The target is a glutaredoxin domain-containing protein from Pseudomonadota.

Target sequence: MRVALALLLGLSSMGLTAQDFFASPQTDTPIVADDPVPAAFRERLHEPKVVLFSASWCDYCKLVQRQLDAANIAYLNLDIETDPLGKELRPLFPGGDFVPVTIIGDGVIYGADPNRIIALARQ

Starting minibinder sequence: NEEEDYKELLKELEKFLEELEKMKKQYKKEIKKGTYNSSFFKSLYKRAKRNIKMVKKIIKLLKEGGAEFITEEEMEEIIRRIKKRIFSVP

All structures and changes in binding described here are computational predictions, not laboratory measurements.

## Candidate 1: positions 87 and 90

With Phe87Ile and Pro90Ile, the binder ranks worse. Phe87, in its third helix, lies against the target's Trp57, Asp97 and Phe98, while Pro90, at its tip, rests on target Tyr60. They also form backbone hydrogen bonds with target Val99 and Ala112, respectively. The candidate cannot be placed reliably, and either replacement could be responsible.

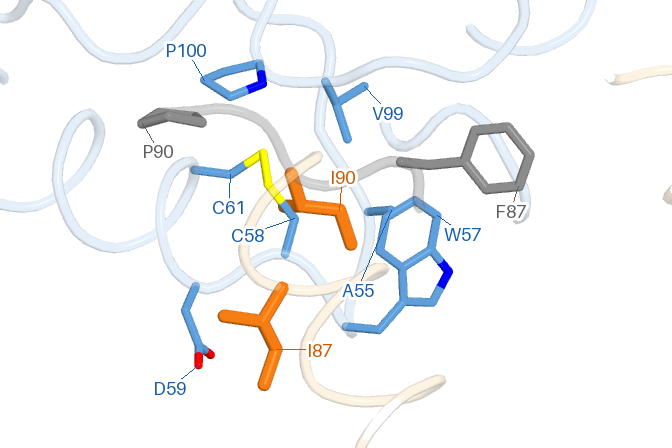
Phe87Ile and Pro90Ile near target Trp57, Cys58 and Val99, with old side chains gray, new ones orange and target residues blue. Only one of the repeated predictions is pictured each time, with dashes for its possible hydrogen bonds; some don't hold up in repeat predictions, and the text doesn't count them.

## Candidate 2: position 65

Gly65Met leaves the ranking about level. Neither residue makes lasting contact with the target from this loop. The binder settles a little differently, bringing its Glu30 against target Pro94, but the starting design remains the baseline.

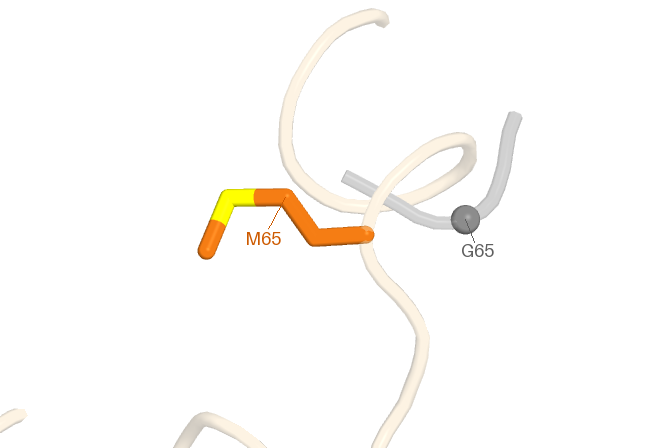
Gly65Met, with no target residue near enough to be drawn.

## Candidate 3: positions 36 and 87

The combination of Tyr36Lys and Phe87Leu ranks better. Tyr36 only grazes target Asp35, whereas the lysine lies along Asp34 and hydrogen-bonds to the backbone of Ala33, plausibly a good fit for this acidic stretch. Leu87 keeps the phenylalanine's contacts. As the binder repositions, its Gln26 bonds to the backbone of target Gly95 and Gly96, and its Met23 leaves target Phe98. Neither replacement can be credited alone, and both enter the baseline.

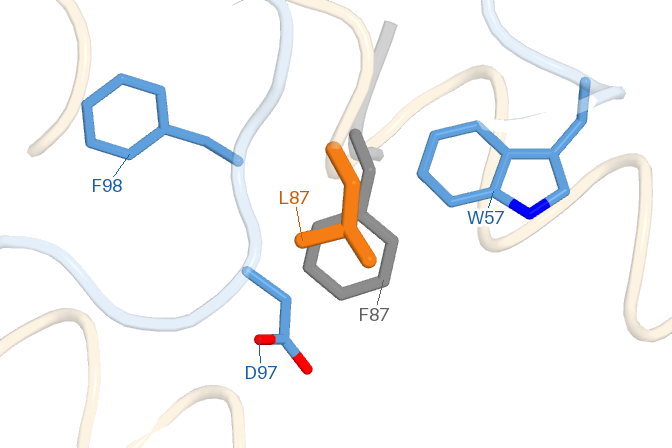
Phe87Leu beside target Trp57, Asp97 and Phe98.

## Candidate 4: positions 80 and 89

Arg80Tyr with Val89Gly is expected to give a much weaker binder. In the baseline, Arg80 leans on target Trp57, and Val89 sits against target Phe98 while pairing its backbone with Val99. No dependable complex emerges. Glycine may leave the binder's tail too flexible, though the tyrosine could also contribute.

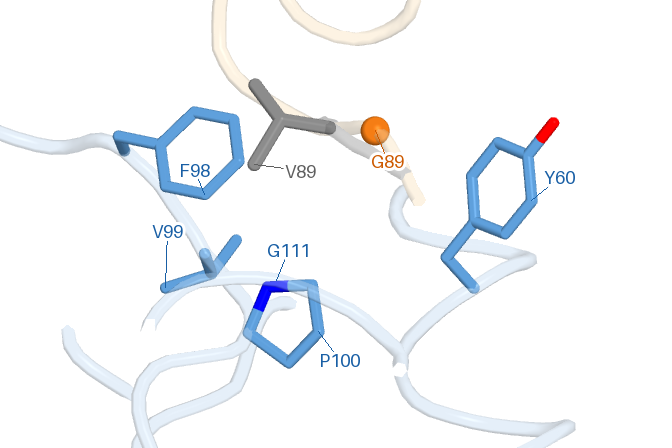
Val89Gly among target Tyr60, Phe98 and Val99.

## Candidate 5: position 40

Phe40Trp ranks far worse. From the second helix, Phe40 nestles against target Phe98, Tyr110 and Gly111. With tryptophan the binder's placement becomes uncertain, suggesting that the larger double ring does not fit here.

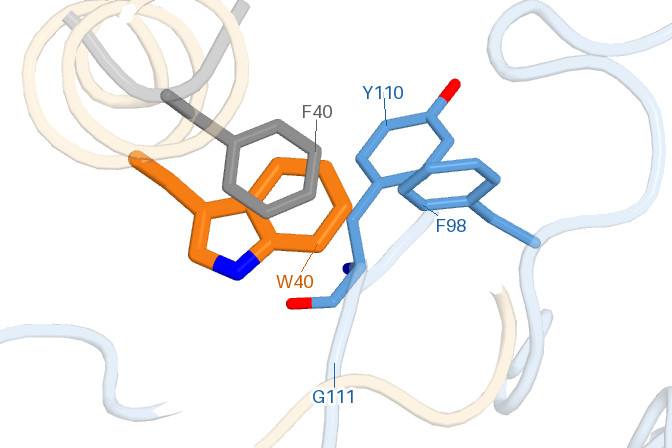
Phe40Trp next to target Phe98, Tyr110 and Gly111.

## Candidate 6: positions 77 and 84

Glu77Pro and Lys84Leu together rank much worse. Glu77 touches target Leu8, while Lys84 lies against target Trp57 and forms a salt bridge with Asp59. The candidate has no trustworthy bound position. Proline can disrupt a helix and leucine cannot make the salt bridge, so both are plausible causes.

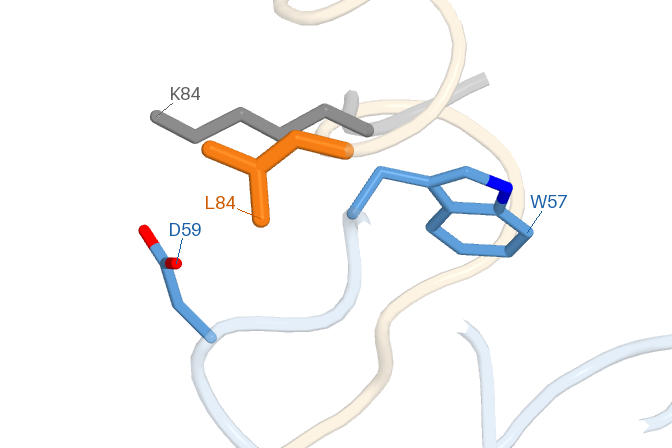
Lys84Leu beside target Trp57 and Asp59.

## Candidate 7: positions 81 and 89

A far weaker binder is expected from Arg81Gln with Val89Ser. Arg81 hydrogen-bonds to the backbone of target Leu8 and touches Leu11, which the shorter glutamine might not reach. Serine puts a small polar group where valine meets target Phe98. The modelled complex is too uncertain to show which matters.

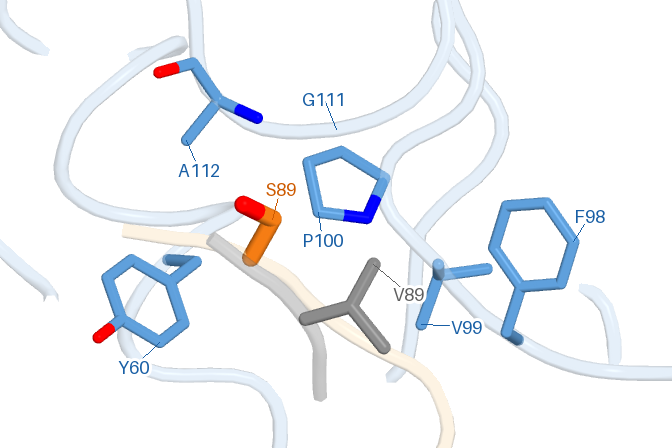
Val89Ser near target Tyr60, Phe98 and Val99.

## Candidate 8: position 41

Phe41Arg also ranks far worse. Phe41 joins its neighbor Phe40 against target Phe98 and Tyr110. The arginine version finds no convincing placement, probably because a flexible, charged side chain is a poor substitute in this aromatic cluster.

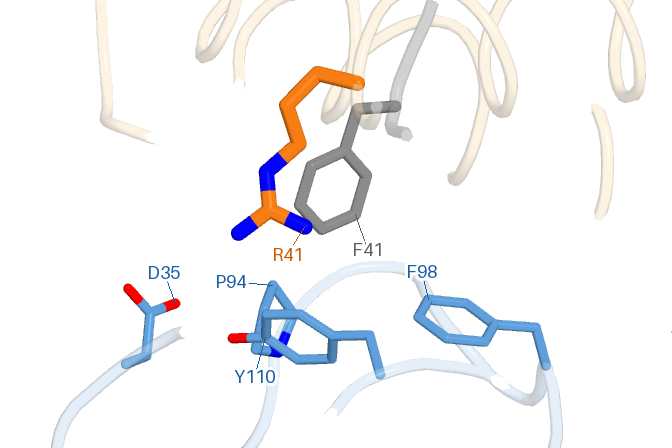
Phe41Arg near target Pro94, Phe98 and Tyr110.

## Candidate 9: position 19

Glu19Lys is expected to make a stronger binder. Glu19, in the first helix, has no persistent partner in the baseline, and in the starting design it sits close to the similarly negative target Asp97. Lysine forms a salt bridge with that aspartate, the likely source of the gain.

The binder also moves: its Asn37 reaches target Ala33, while its Lys36, Glu68 and Phe69 lose bonds to target Ala33, Arg2 and Met1, respectively. Lys19 is carried forward.

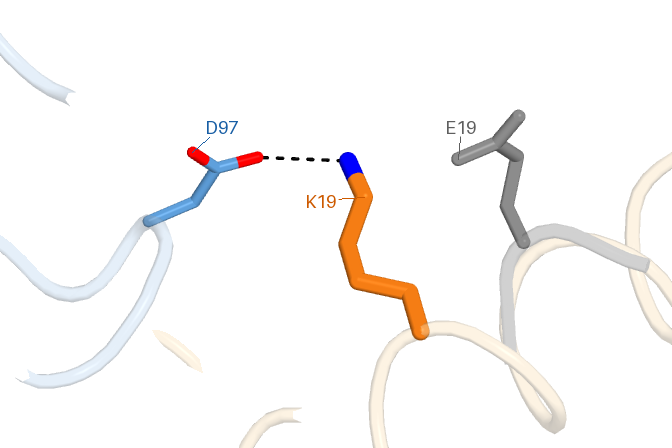
Glu19Lys beside target Asp97.

## Candidate 10: position 89

With Val89Ala, the design ranks far worse. Alanine still touches target Phe98, but the backbone hydrogen bond to Val99 disappears, and the binder's Gln26 and Tyr27 lose their bonds to target Gly95. Alanine has the same backbone atoms, so the inference is that valine's branched side chain holds the tail in position for pairing. This would also fit the results with glycine and serine.

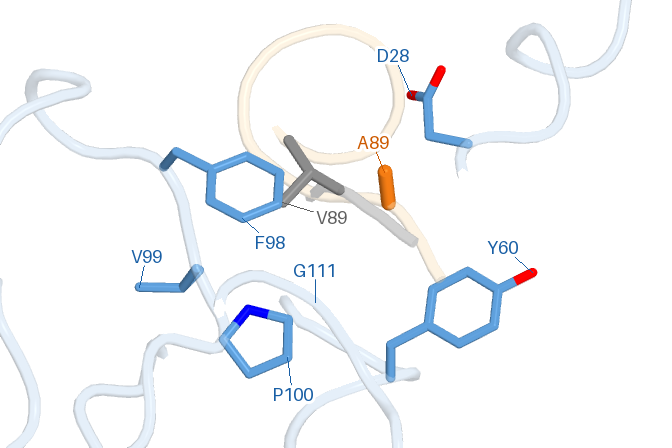
Val89Ala among target Tyr60, Phe98 and Val99.

## Candidate 11: position 47

Arg47Val ranks much worse. Arg47, in the second helix, has no consistent target partner, and valine merely brushes target Ser24. Elsewhere, the binder's Gln26 loosens from target Gly95 and its Asn37 from Ala33. The contacts at position 47 do not explain so large a drop.

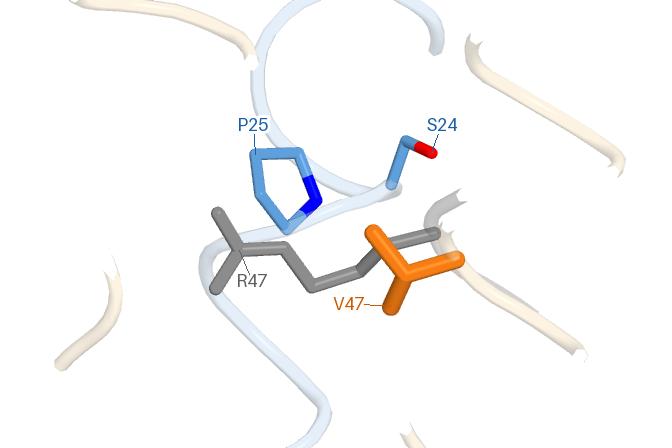
Arg47Val near target Ser24 and Pro25.

## Candidate 12: positions 85 and 89

Arg85Ala paired with Val89Ala is expected to be a much weaker binder. Arg85 hydrogen-bonds to the backbone of target Asp20 and rests on Phe21, whereas alanine only skims target Ala23. The bonds to target Val99 and Gly95 vanish again, although the binder's Met54 gains contact with Asp20. Val89Ala is very costly by itself, so the effect of Arg85Ala stays unclear.

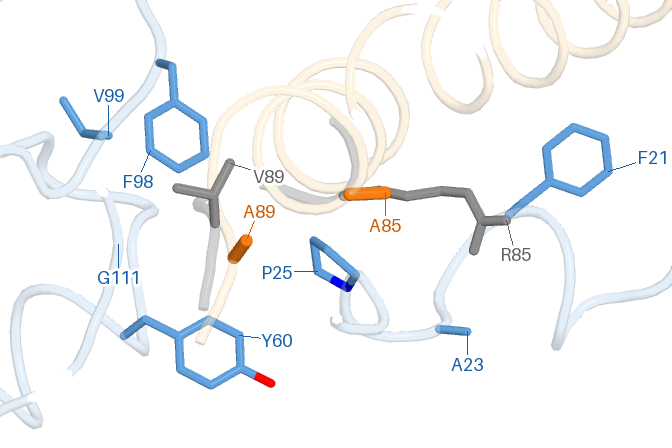
Arg85Ala and Val89Ala with target Phe21, Ala23, Phe98 and Val99.

## Candidate 13: position 43

Ser43Phe ranks better. The small serine, in the second helix, scarcely reaches target Asp28, while phenylalanine settles against target Ile31. Its ring probably helps by covering that hydrophobic side chain, extending the interface beside the binder's Phe40. Phe43 joins the baseline.

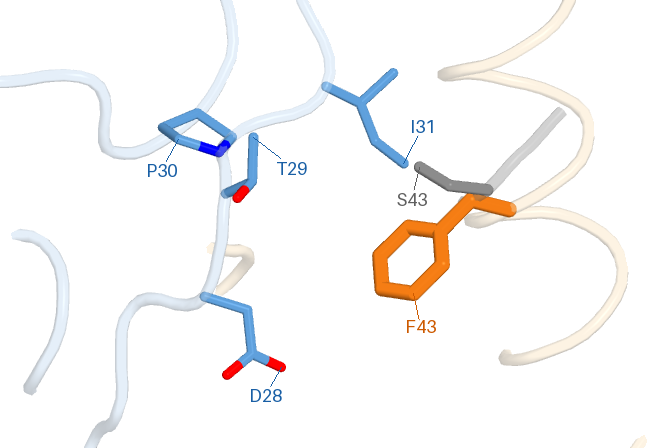
Ser43Phe beside target Asp28, Pro30 and Ile31.

## Candidate 14: positions 69 and 89

Phe69Glu combined with Val89Ala ranks far worse. Loop residue 69 only flanks target Val3 in either form. Ala89 again lacks the bond to target Val99, and a new contact there from the binder's Ser88 does not compensate. The binder's Gln26, Tyr27 and Asn37 lose contacts too. Val89Ala is the likelier cause, given its earlier effect alone.

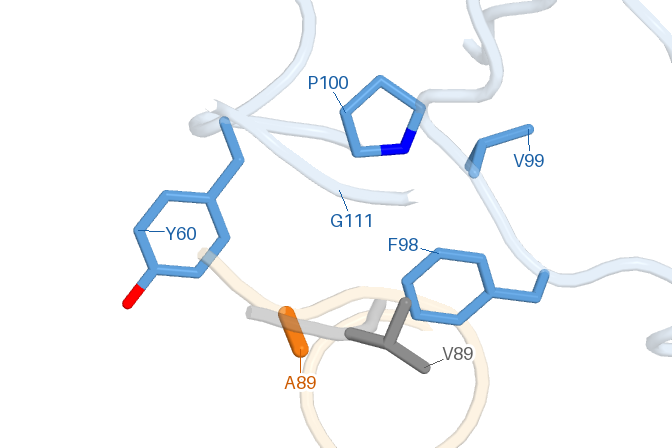
Val89Ala near target Phe98, Val99 and Pro100.

## Candidate 15: position 89

Val89Ala alone, now on the baseline containing Phe43, is again expected to be a far weaker binder. Where valine holds target Phe98 and Val99, alanine yields no credible complex. The added contact with target Ile31 apparently cannot make up for it.

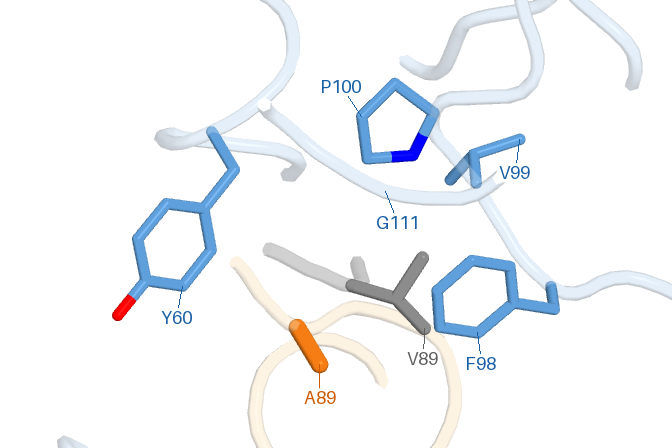
Val89Ala with target Tyr60, Phe98 and Gly111.

## Candidate 16: positions 36 and 57

Lys36Arg and Lys57His together rank about the same as the baseline. Lys36 by now forms a salt bridge with target Asp34, but arginine turns to Val32 and approaches the positive Arg116. His57 gives up the lysine's contact with target Met14. These contacts seem dispensable, though the pair brings no gain and is not kept.

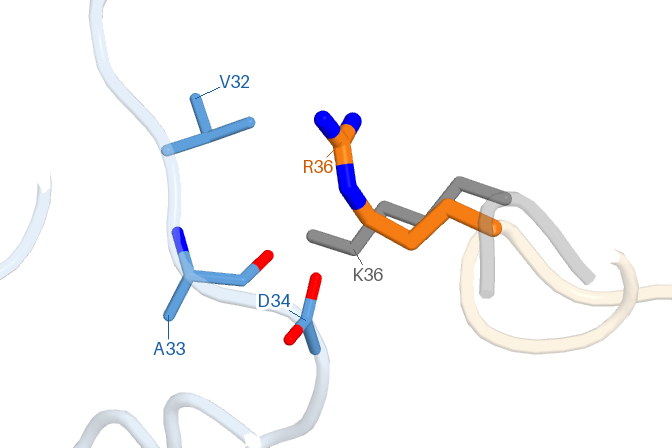
Lys36Arg near target Val32, Ala33 and Asp34.

## Candidate 17: position 80

Arg80Lys ranks worse. Both residues touch target Trp57, and lysine even avoids arginine's close approach to the positive target Lys62. However, the binder's Met23 loses contact with target Gly96. Arginine's flat charged group may suit the tryptophan ring better, but the contacts leave this unsettled.

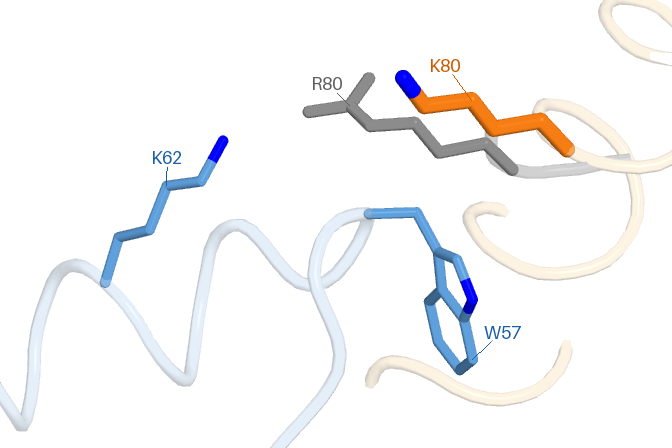
Arg80Lys beside target Trp57 and Lys62.

## Candidate 18: positions 81 and 90

Arg81Ile with Pro90Met is expected to give a far weaker binder. Arg81 now lies against target Phe21 and Phe22, and Pro90 still engages Tyr60 and Ala112. The candidate cannot be positioned with any certainty. Losing arginine's reach or proline's rigidity could account for that.

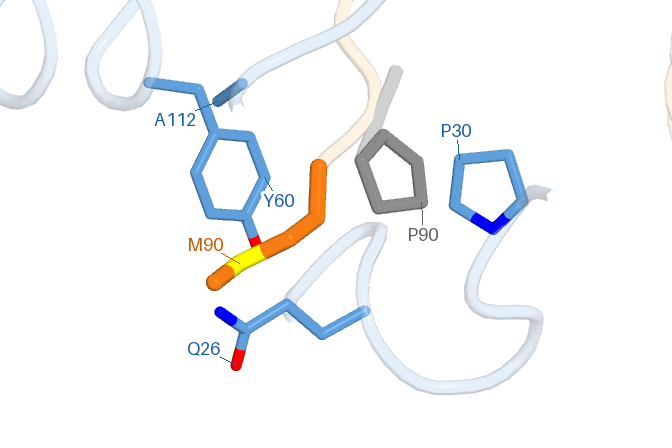
Pro90Met near target Tyr60 and Ala112.

## Candidate 19: position 58

Ile58Leu makes little difference to the ranking. Both side chains meet target Leu7 from the second helix, so either hydrophobic shape seems acceptable. The binder's Met23 loses its contact with target Gly96 here too, which suggests that this loss alone does not explain Arg80Lys. The baseline keeps Ile58.

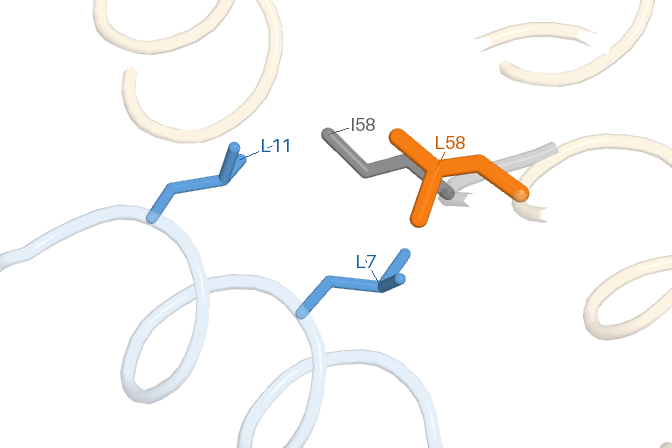
Ile58Leu beside target Leu7 and Leu11.

## What the predictions favor

The best design is candidate 13, which carries Glu19Lys, Tyr36Lys, Ser43Phe and Phe87Leu. It ranks far better than the starting design, and its interface is predicted with confidence.

Final sequence: NEEEDYKELLKELEKFLEKLEKMKKQYKKEIKKGTKNSSFFKFLYKRAKRNIKMVKKIIKLLKEGGAEFITEEEMEEIIRRIKKRILSVP

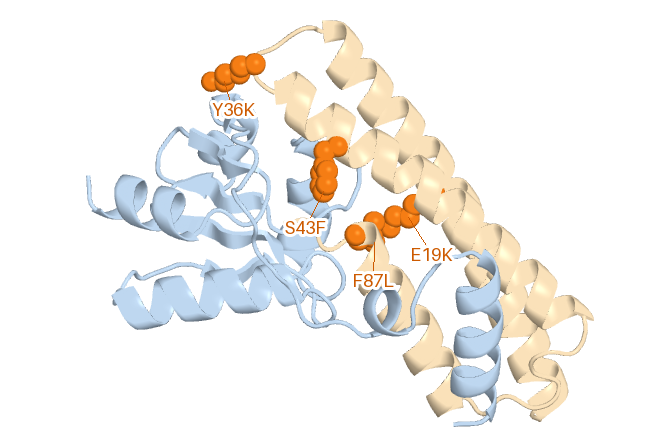
The final complex, with the target pale blue, the binder pale orange and side chains that differ from the start as orange spheres.

The predictions favor a binder that surrounds target Phe98 and pairs its tail with the backbone of target Val99 and Ala112. Valine at binder position 89 has the strongest support, while leucine or phenylalanine serves at 87. Pro90 is worth keeping, although it is never replaced alone. Phenylalanines at 40 and 41 suit the surface around target Phe98, and another at 43 covers target Ile31.

Around this core, positive side chains are favored near the target's aspartates. Lys19 opposite Asp97 is the clearest case, with less direct evidence for Lys84 at Asp59 and Lys36 at Asp34. Arginine is preferred to lysine at binder position 80, beside target Trp57, and either isoleucine or leucine works at 58.

The replacements to avoid are a smaller residue at 89, tryptophan at 40, arginine at 41 and valine at 47. Proline within the third helix and the removal of Arg81 also call for caution, though their costs appear only alongside other replacements.